The target is a phosphatase from Cyanobacteriota, and the sequence used here may be just one domain of the protein.

Target sequence: MENIIKIDDRLSVQGQLTPEQVQQLADTEFKSVLNLRSANEDGFLETEQQLVETAGLTYLHTPLTPASLDVDRIEQIVRELDRLDKPTLIHCKSGMRAAFIALLYDADRQKMTVDRVLETGKQLGFDFAANPQFKQAIESYLS

The binder is a 65-residue minibinder with two helices, starting from this sequence: QQQEQEEREERDDREERIFFSIAEKLKRRALKSGSAKDLRRYLKAIEIFEEFLAERAARRAAAQQ

Folding the sequences together gives this model.
């Protein structure tokens, strides 16, 4: 799986999975997939749930969009993520929303500051500080 | 429109092969082990595969209108 970014032993993130990549998950240690894409995004894989479940993993679909990037929605997604068997592969289109959720999940557990979250994201290749909507959401969630 | 239909059929072909391959793997595993767990996994995969085939058939019928 060439595009997986490992966050820690429990969480990894990626962009959109192909059907072939979903098939490959059966040969990995992952127990679950969390999909953050809305169904109306270009390139949404309509059969992803069927493919993931056929591969023997648990599938959860919790859309996160610019219109829903608020504390209540983030809290809801983090709670659902906590209930999934680990390791979990979190994905969206490019991986940025997935990294956002994974880092905020870790921030709750490790009491990370806003600056630590922004720095960690940048080291993983996600510049949240340069995206006002994500930066504001991180500040609000951790306030 | 005709290009969109061809691209959808190519995606459906790829996915159908993947569903079939997984179901066949699970069938062989269940036959080898004889366990109820492996049989349930195989039967679930077949159920999902049949749902995919039904959805594909419906798309093809709609495209002929």
């Amino acid at each position: 799986m060439e595009n997986i970014i490992k966050i820690d032993d429990r969480l990894s993130v990626q962009g959109q999975l192909t059907p072939e990549q979903v098939q490959q998950l059966a040969d990995t240690e992952f127990k679950s997939v969390l999909n953050l894409r809305s169904a109306n995004e270009d390139g949404f894989l309509e059969t992803e749930q069927q493919l993931v479940e056929t591969a023997g993993l648990t599938y959860l679909h919790t859309p996160l969009t610019p219109a829903s990037l608020d504390v209540d929605r983030i809290e809801q997604i983090v709670r659902e993520l906590d209930r999934l068997d680990k390791p979990t592969l979190i994905h969206c289109k490019s991986g940025m929303r997935a990294a956002f959720i994974a880092l905020l999940y870790d921030a709750d557990r490790q009491k990370m500051t806003v600056d630590r979250v922004l720095e960690t994201g940048k080291q993983l290749g996600f510049d949240f500080a340069a995206n006002p909507q994500f930066k504001q959401a991180i500040e609000s969630y951790l306030s | 429109q005709q290009q969109e239909q061809e691209e959808r059929e190519e995606r459906d072909d790829r996915e159908e092969r993947i569903f079939f391959s997984i179901a066949e793997k699970l069938k062989r595993r269940a036959l080898k082990s004889g366990s109820a767990k492996d049989l349930r996994r195989y039967l679930k995969a077949i159920e999902i595969f049949e749902e995919f085939l039904a959805e594909r058939a419906a798309r093809r019928a709609a495209a002929q209108q």

The site on the target is mostly helical. One stretch supplies P19, E20, Q23, A26 and D27, another supplies T47, Q50, L51, E53, T54 and A55, and the loop residues T18, L45 and G56 border them. All structures here are computed, and each effect on binding is a model's judgment of the interface, with nothing measured in the lab.

At the start, the binder's first helix lays E15, I18, F19, I22 and K25 across the site, while its second helix adds I48 and F52. Each variant is built on the working design, the best one so far, and compared with it.

## Position 25

What happens when K25F puts an aromatic ring in place of a lysine on the binder's first helix? The predicted effect is negative. K25 forms a salt bridge with the target's D27, which phenylalanine cannot do. Losing that charge pair may matter in this setting, but the variant has no reliably modelled pose, so what the ring does instead is unknown. The starting sequence remains the working design.

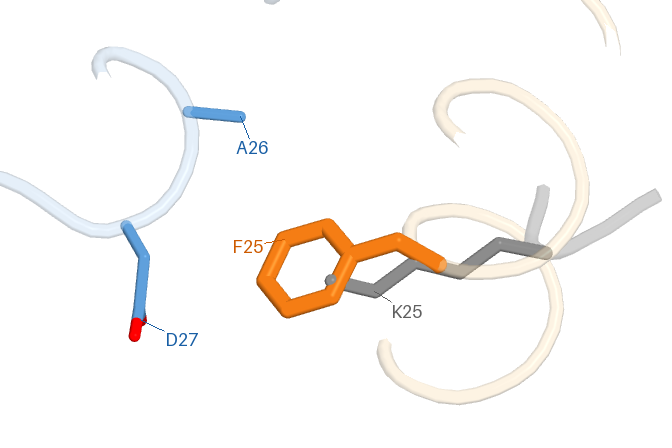
K25F beside the target's A26 and D27, with the old side chain in gray, the new one in orange and target residues in blue. Throughout, dashed lines are the polar contacts of just the one model drawn; the text counts only contacts that most of the models share.

## Two arginines

How does the binder fare with R14G on the first helix and R41M on the second? Predicted affinity is lower, and neither swap is kept. Both arginines only graze the target, R14 at E20 and R41 at G56, and the model cannot place the variant with confidence. Such light contacts explain little. Glycine may loosen the helix, and the pair removes positive charge, but the two swaps cannot be judged separately.

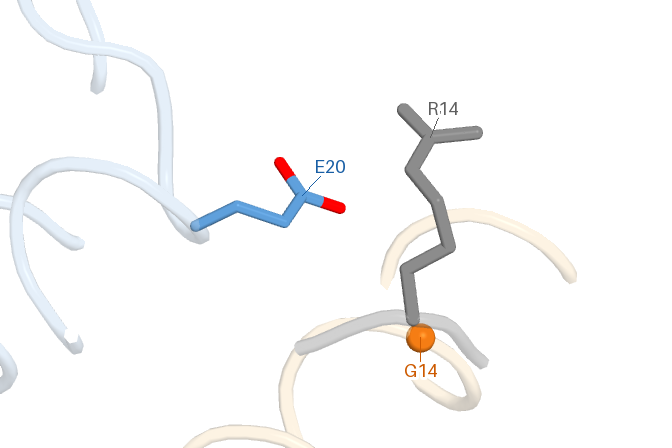
R14G, shown with the target's E20.

## A ring at position 15

What does E15F do on the first helix? It is predicted to diminish binding sharply, and it is dropped. The binder's E15 rests against the target's P19 and T47 and hydrogen bonds to T47. Phenylalanine is bulkier and has no side-chain oxygen to accept that bond. No dependable pose emerges, so a need for a polar partner at T47 is an inference from the old contacts alone.

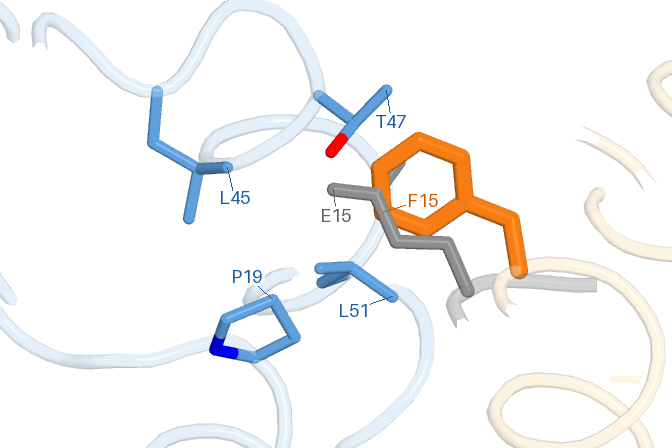
E15F, shown with the target's P19, L45, T47 and L51.

## Positions 14 and 15

And if the neighboring swaps R14Y and E15S are made together? The pair is computed to be unfavorable, so the working design stays as it is. Tyrosine removes the positive charge near the target's E20. Serine can hydrogen bond, but it may be too short to reach T47 as E15 does. The pose is again uncertain, and either swap could be responsible.

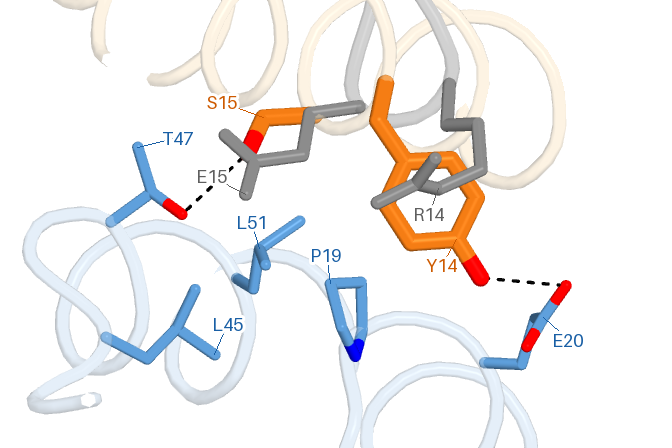
E15S and R14Y, shown with the target's P19, E20, L45, T47 and L51.

## Positions 18 and 52

What comes of trimming one side chain with I18V while enlarging another with F52W? Together they are expected to enhance affinity greatly, and both enter the working design.

On the first helix, I18 lies against the target's P19, E20 and Q23. V18 keeps P19 and E20 but trades Q23 for the hydrophobic L51. On the second helix, F52 rests on the target's T47, whereas W52 only brushes T47 and Q50. Elsewhere, the binder's R14 takes over from E15 against P19, I22 reaches A55, and K25 settles against D27.

One reading is that the smaller valine lets the first helix seat more snugly along the site. Neither swap is tested alone, however, so the gain belongs to the pair.

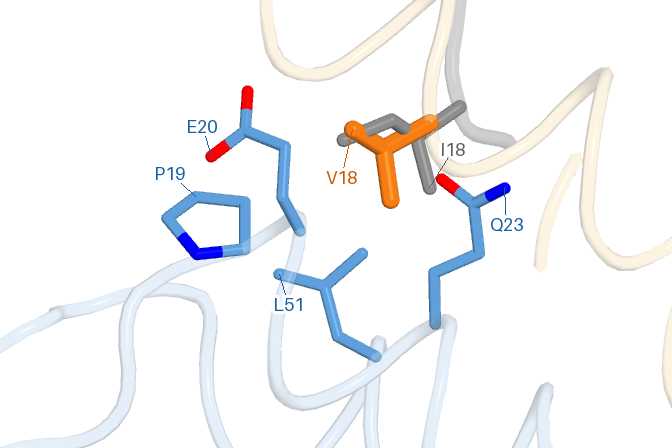
I18V, shown with the target's P19, E20, Q23 and L51.

## Positions 15 and 29

How do E15D and R29L, both on the first helix, affect the new working design? Their predicted effect is negative, and they are set aside. D15 still touches and hydrogen bonds to the target's T47. L29 makes no lasting contact, whereas R29 forms a salt bridge with D27 and a hydrogen bond to the backbone of A26.

The target's E20 also loses its salt bridge with the binder's R14 and its contact with V18. Removing R29 is a plausible cause, but the shorter aspartate could also tug the helix out of position.

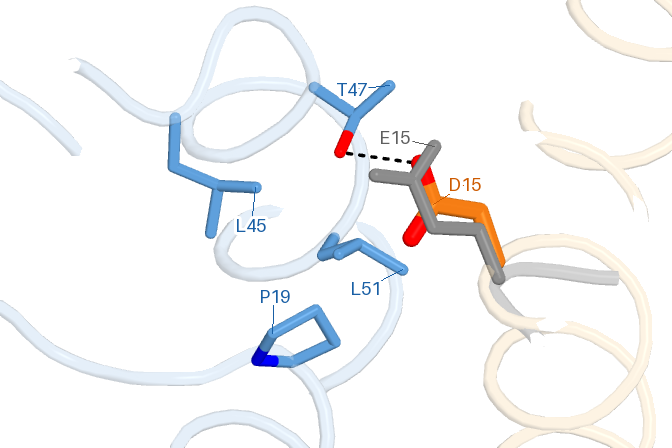
E15D, shown with the target's P19, L45, T47 and L51.

## A ring at position 18

What if V18W brings in the largest side chain of all? Predicted affinity is much lower, so valine stays. W18 still touches the target's P19 and L51 but no longer E20. Nearby, the binder's R14 loses both P19 and its salt bridge with E20, and E15 loses its hydrogen bond to T47.

Farther along the helix, I22 and L26 gain contacts with the target's L51 and A55, respectively, without making up the difference. The bulky ring probably wedges the early part of the helix away from its polar partners.

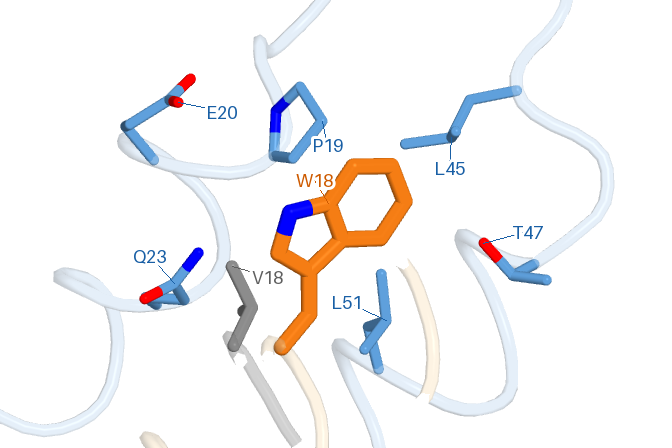
V18W, shown with the target's P19, E20, Q23, L45, T47 and L51.

## Back to position 25

What does K25F do in a binder that now carries V18 and W52? Here it is predicted to boost binding, and it joins the working design. The lysine's salt bridge with the target's D27 disappears, but F25 lies against both A26 and D27, and the binder's S21 comes to touch Q23. R29 still offers D27 a positive partner.

The same swap is computed to be unfavorable in the starting design, so its value depends on context. Perhaps the swaps at 18 and 52 seat the helix so that a ring can cover the small, nonpolar A26.

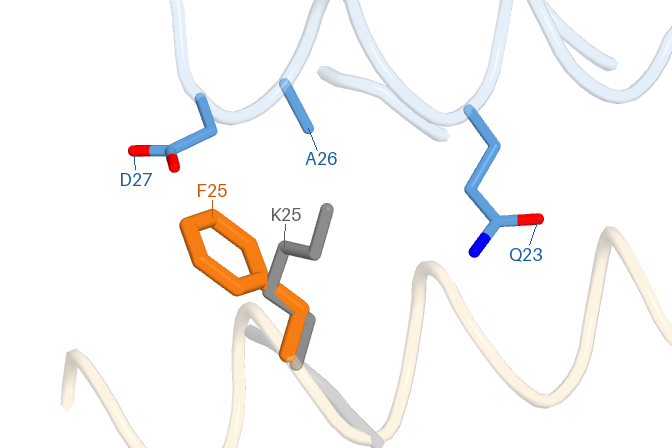
K25F, shown with the target's Q23, A26 and D27.

## Positions 14 and 22

What follows from R14H and I22N on the first helix? The pair is computed to be strongly unfavorable and is not carried forward. R14 touches the target's P19 and pairs with E20, while the shorter, mostly neutral H14 holds on to neither. I22 sits against Q23, T54 and A55, while N22 hydrogen bonds to Q23 and T54 and touches L51.

The whole binder shifts. Its E15 picks up the target's E46, and V18 and F19 pick up T47. Meanwhile E15 loses its hydrogen bond to T47, V18 leaves E20, and F19 leaves T54. The new hydrogen bonds apparently cannot replace the lost nonpolar fit and salt bridge, though each swap's share is unknown.

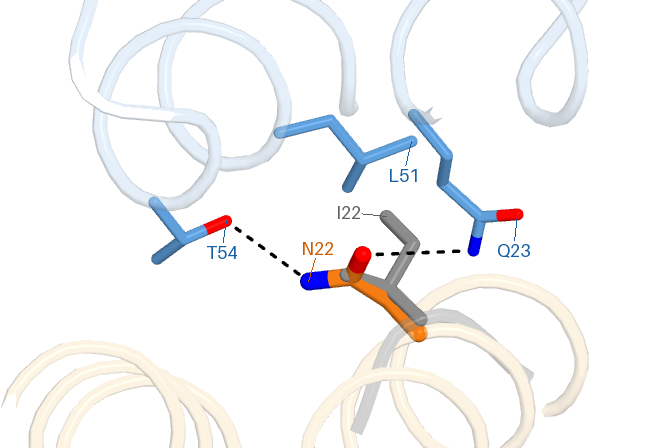
I22N with the target's Q23, L51 and T54, the old binder laid onto the new pose.

## Positions 14 and 55

What is the effect of R14K on the first helix together with E55T on the second? They are expected to reduce affinity, and the working design is unchanged. K14 keeps a positive charge and touches the target's E20, yet lacks arginine's salt bridge and its contact with P19. T55 loses the hydrogen bond that the binder's E55 makes to the target's Q50. Both replacements are shorter, so reach may be the problem at either position.

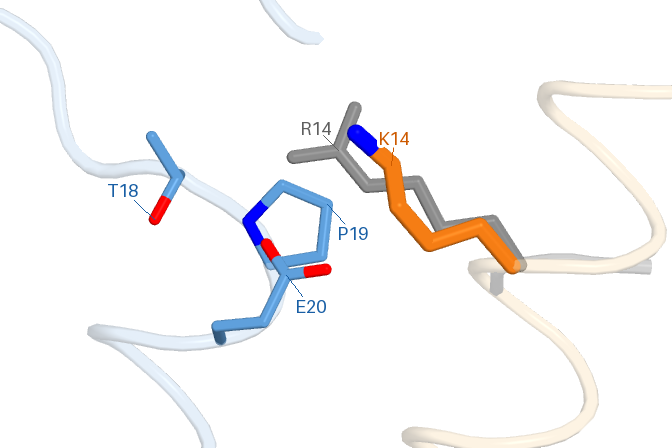
R14K, shown with the target's T18, P19 and E20.

## Positions 17 and 36

What about R17P on the first helix and A36G on the second? The predicted effect is strongly negative, and both are discarded. Neither position has a steady contact with the target before or after, yet the binder's R14 loses P19 and R29 loses its salt bridge with D27.

The cause may lie in the binder's own fold. Proline breaks a helix's backbone hydrogen bonding, and glycine adds flexibility, so either could unsettle the residues that do face the target.

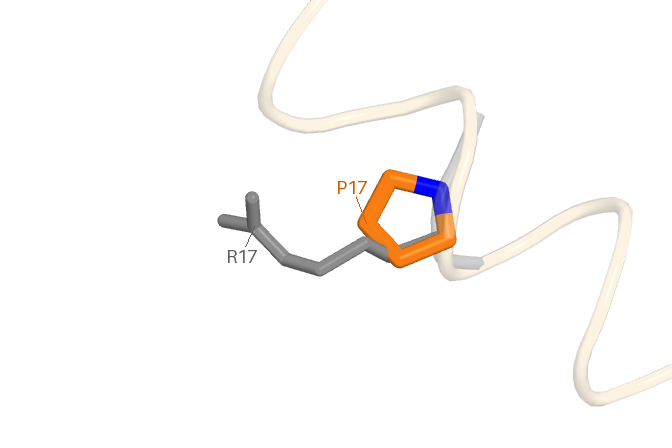
R17P, with no target residue near enough to be drawn.

## A charge at position 52

How does W52K change things on the second helix? It is predicted to diminish binding greatly, so tryptophan is retained. W52 only skims the target's T47 and Q50, and K52 actually gains a hydrogen bond to Q50. However, the binder's I48 loses Q50, A45 loses T54, and R29 loses its salt bridge with D27.

Tryptophan's own light contacts do not account for so large an effect. The ring may brace the binder's helices or their neighboring side chains in a way that flexible, charged lysine cannot.

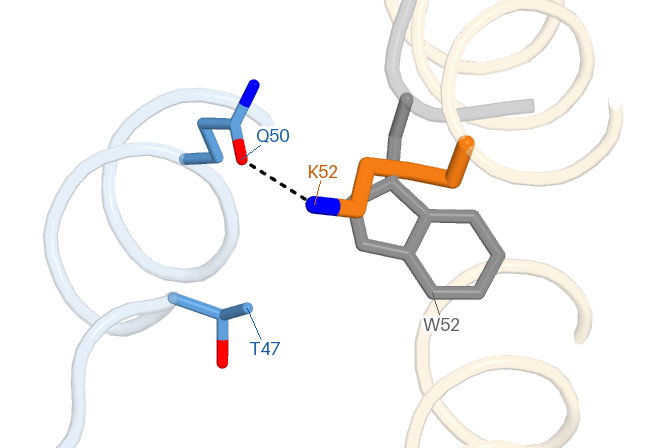
W52K, shown with the target's T47 and Q50.

## Two isoleucines

What happens with I22Q on the first helix and I48Y on the second? Predicted affinity is far lower, and neither swap is adopted. The two isoleucines flank the target's T54, with I22 also touching Q23 and A55, and I48 touching Q50 and E53.

Glutamine brings polarity to this patch and tyrosine brings bulk. Either might spoil the fit, but the variant's placement is too uncertain to say how. Both variants with a polar amide at 22 do badly in the predictions, although each carries a second swap.

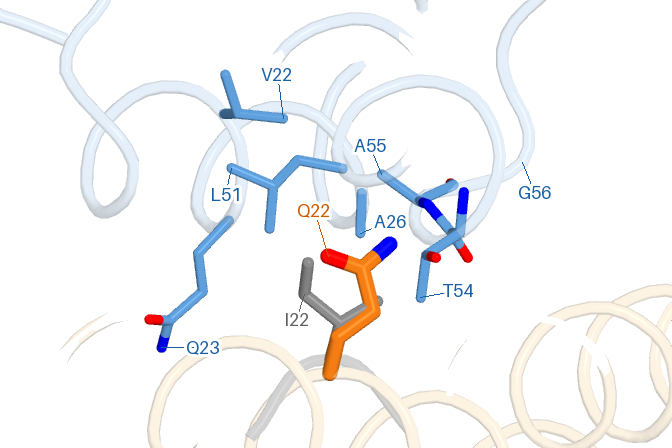
I22Q laid onto the earlier design's pose, with target residues including Q23, A26, L51, T54 and A55.

## Position 54

What does A54G do on the binder's second helix? The predicted effect is about neutral, and alanine stays. Neither residue makes a steady contact with the target. The binder's W52 gains contact with Q50 while I48 loses the target's T54, small adjustments that may offset each other. A glycine appears to be tolerated at this point in the helix.

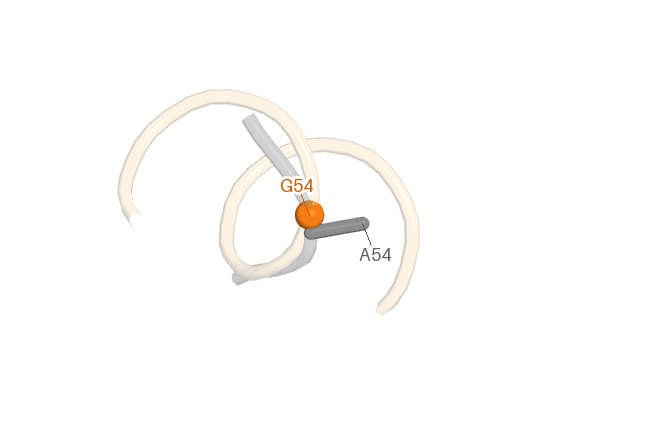
A54G, with no target residue close enough to appear.

## Position 27

How does the binder respond to K27L on its first helix? Predicted affinity is essentially unchanged, so the swap is not taken up. Neither lysine nor leucine engages the target, and the only contact gained is between the binder's W52 and the target's Q50. Both residues suit a helix, which may be all this position requires.

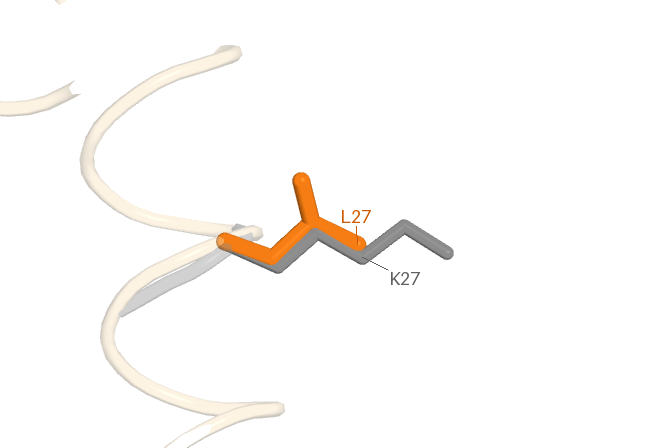
K27L, with no target residue within drawing range.

## Position 64

What is the result of Q64A, near the end of the second helix? It is computed to make no real difference, and glutamine remains. The position has no lasting contact with the target in either form, so the interface probably has little stake in its side chain.

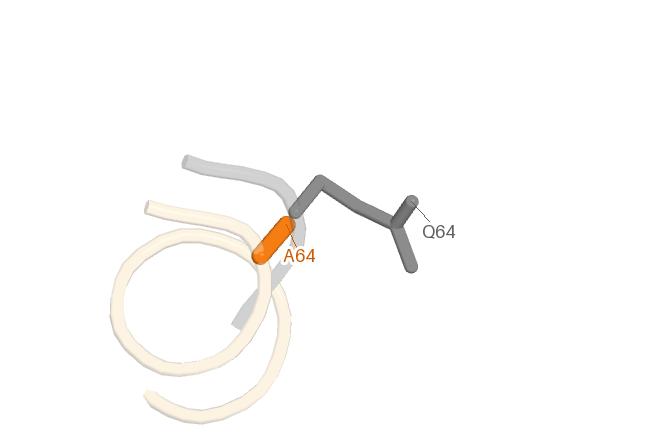
Q64A, with no target residue near enough to show.

## What the target wants

The best design overall carries I18V, K25F and F52W. Its predicted binding is far better than that of the start, and its interface is modelled with confidence.

Final sequence: QQQEQEEREERDDREERVFFSIAEFLKRRALKSGSAKDLRRYLKAIEIFEEWLAERAARRAAAQQ

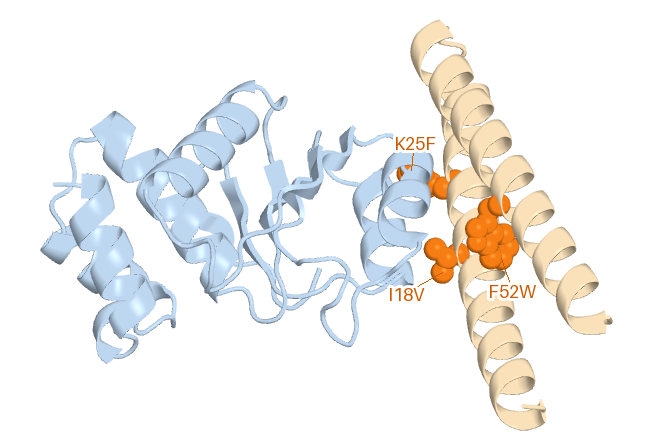
The whole final complex, with the target in pale blue, the binder in pale orange and the side chains that differ from the start as orange spheres.

The predictions favor a nonpolar center made of the binder's V18, F19, I22 and I48. A compact side chain at 18 fits against the target's P19, E20 and L51, and F19, never swapped here, covers Q50, L51 and T54. The isoleucines at 22 and 48 close around T54, helped by A45. With V18 and W52 in place, a ring at 25 is favored over A26 and D27. Position 52 does better with tryptophan than with lysine, despite its slight direct contact.

Around that center, the predictions favor long polar side chains on the binder: R14 for the target's E20, E15 for T47, R29 for D27, E55 for Q50 and R41 for the backbone of A55. Apart from E15, these are changed only in paired swaps, so their individual worth is less certain.

The clearest things to avoid are phenylalanine at 15, tryptophan at 18 and lysine at 52. Paired swaps also argue against polar residues at 22, tyrosine at 48 and proline within the first helix. The binder's positions 27, 54 and 64 accept the swaps tried with little predicted effect.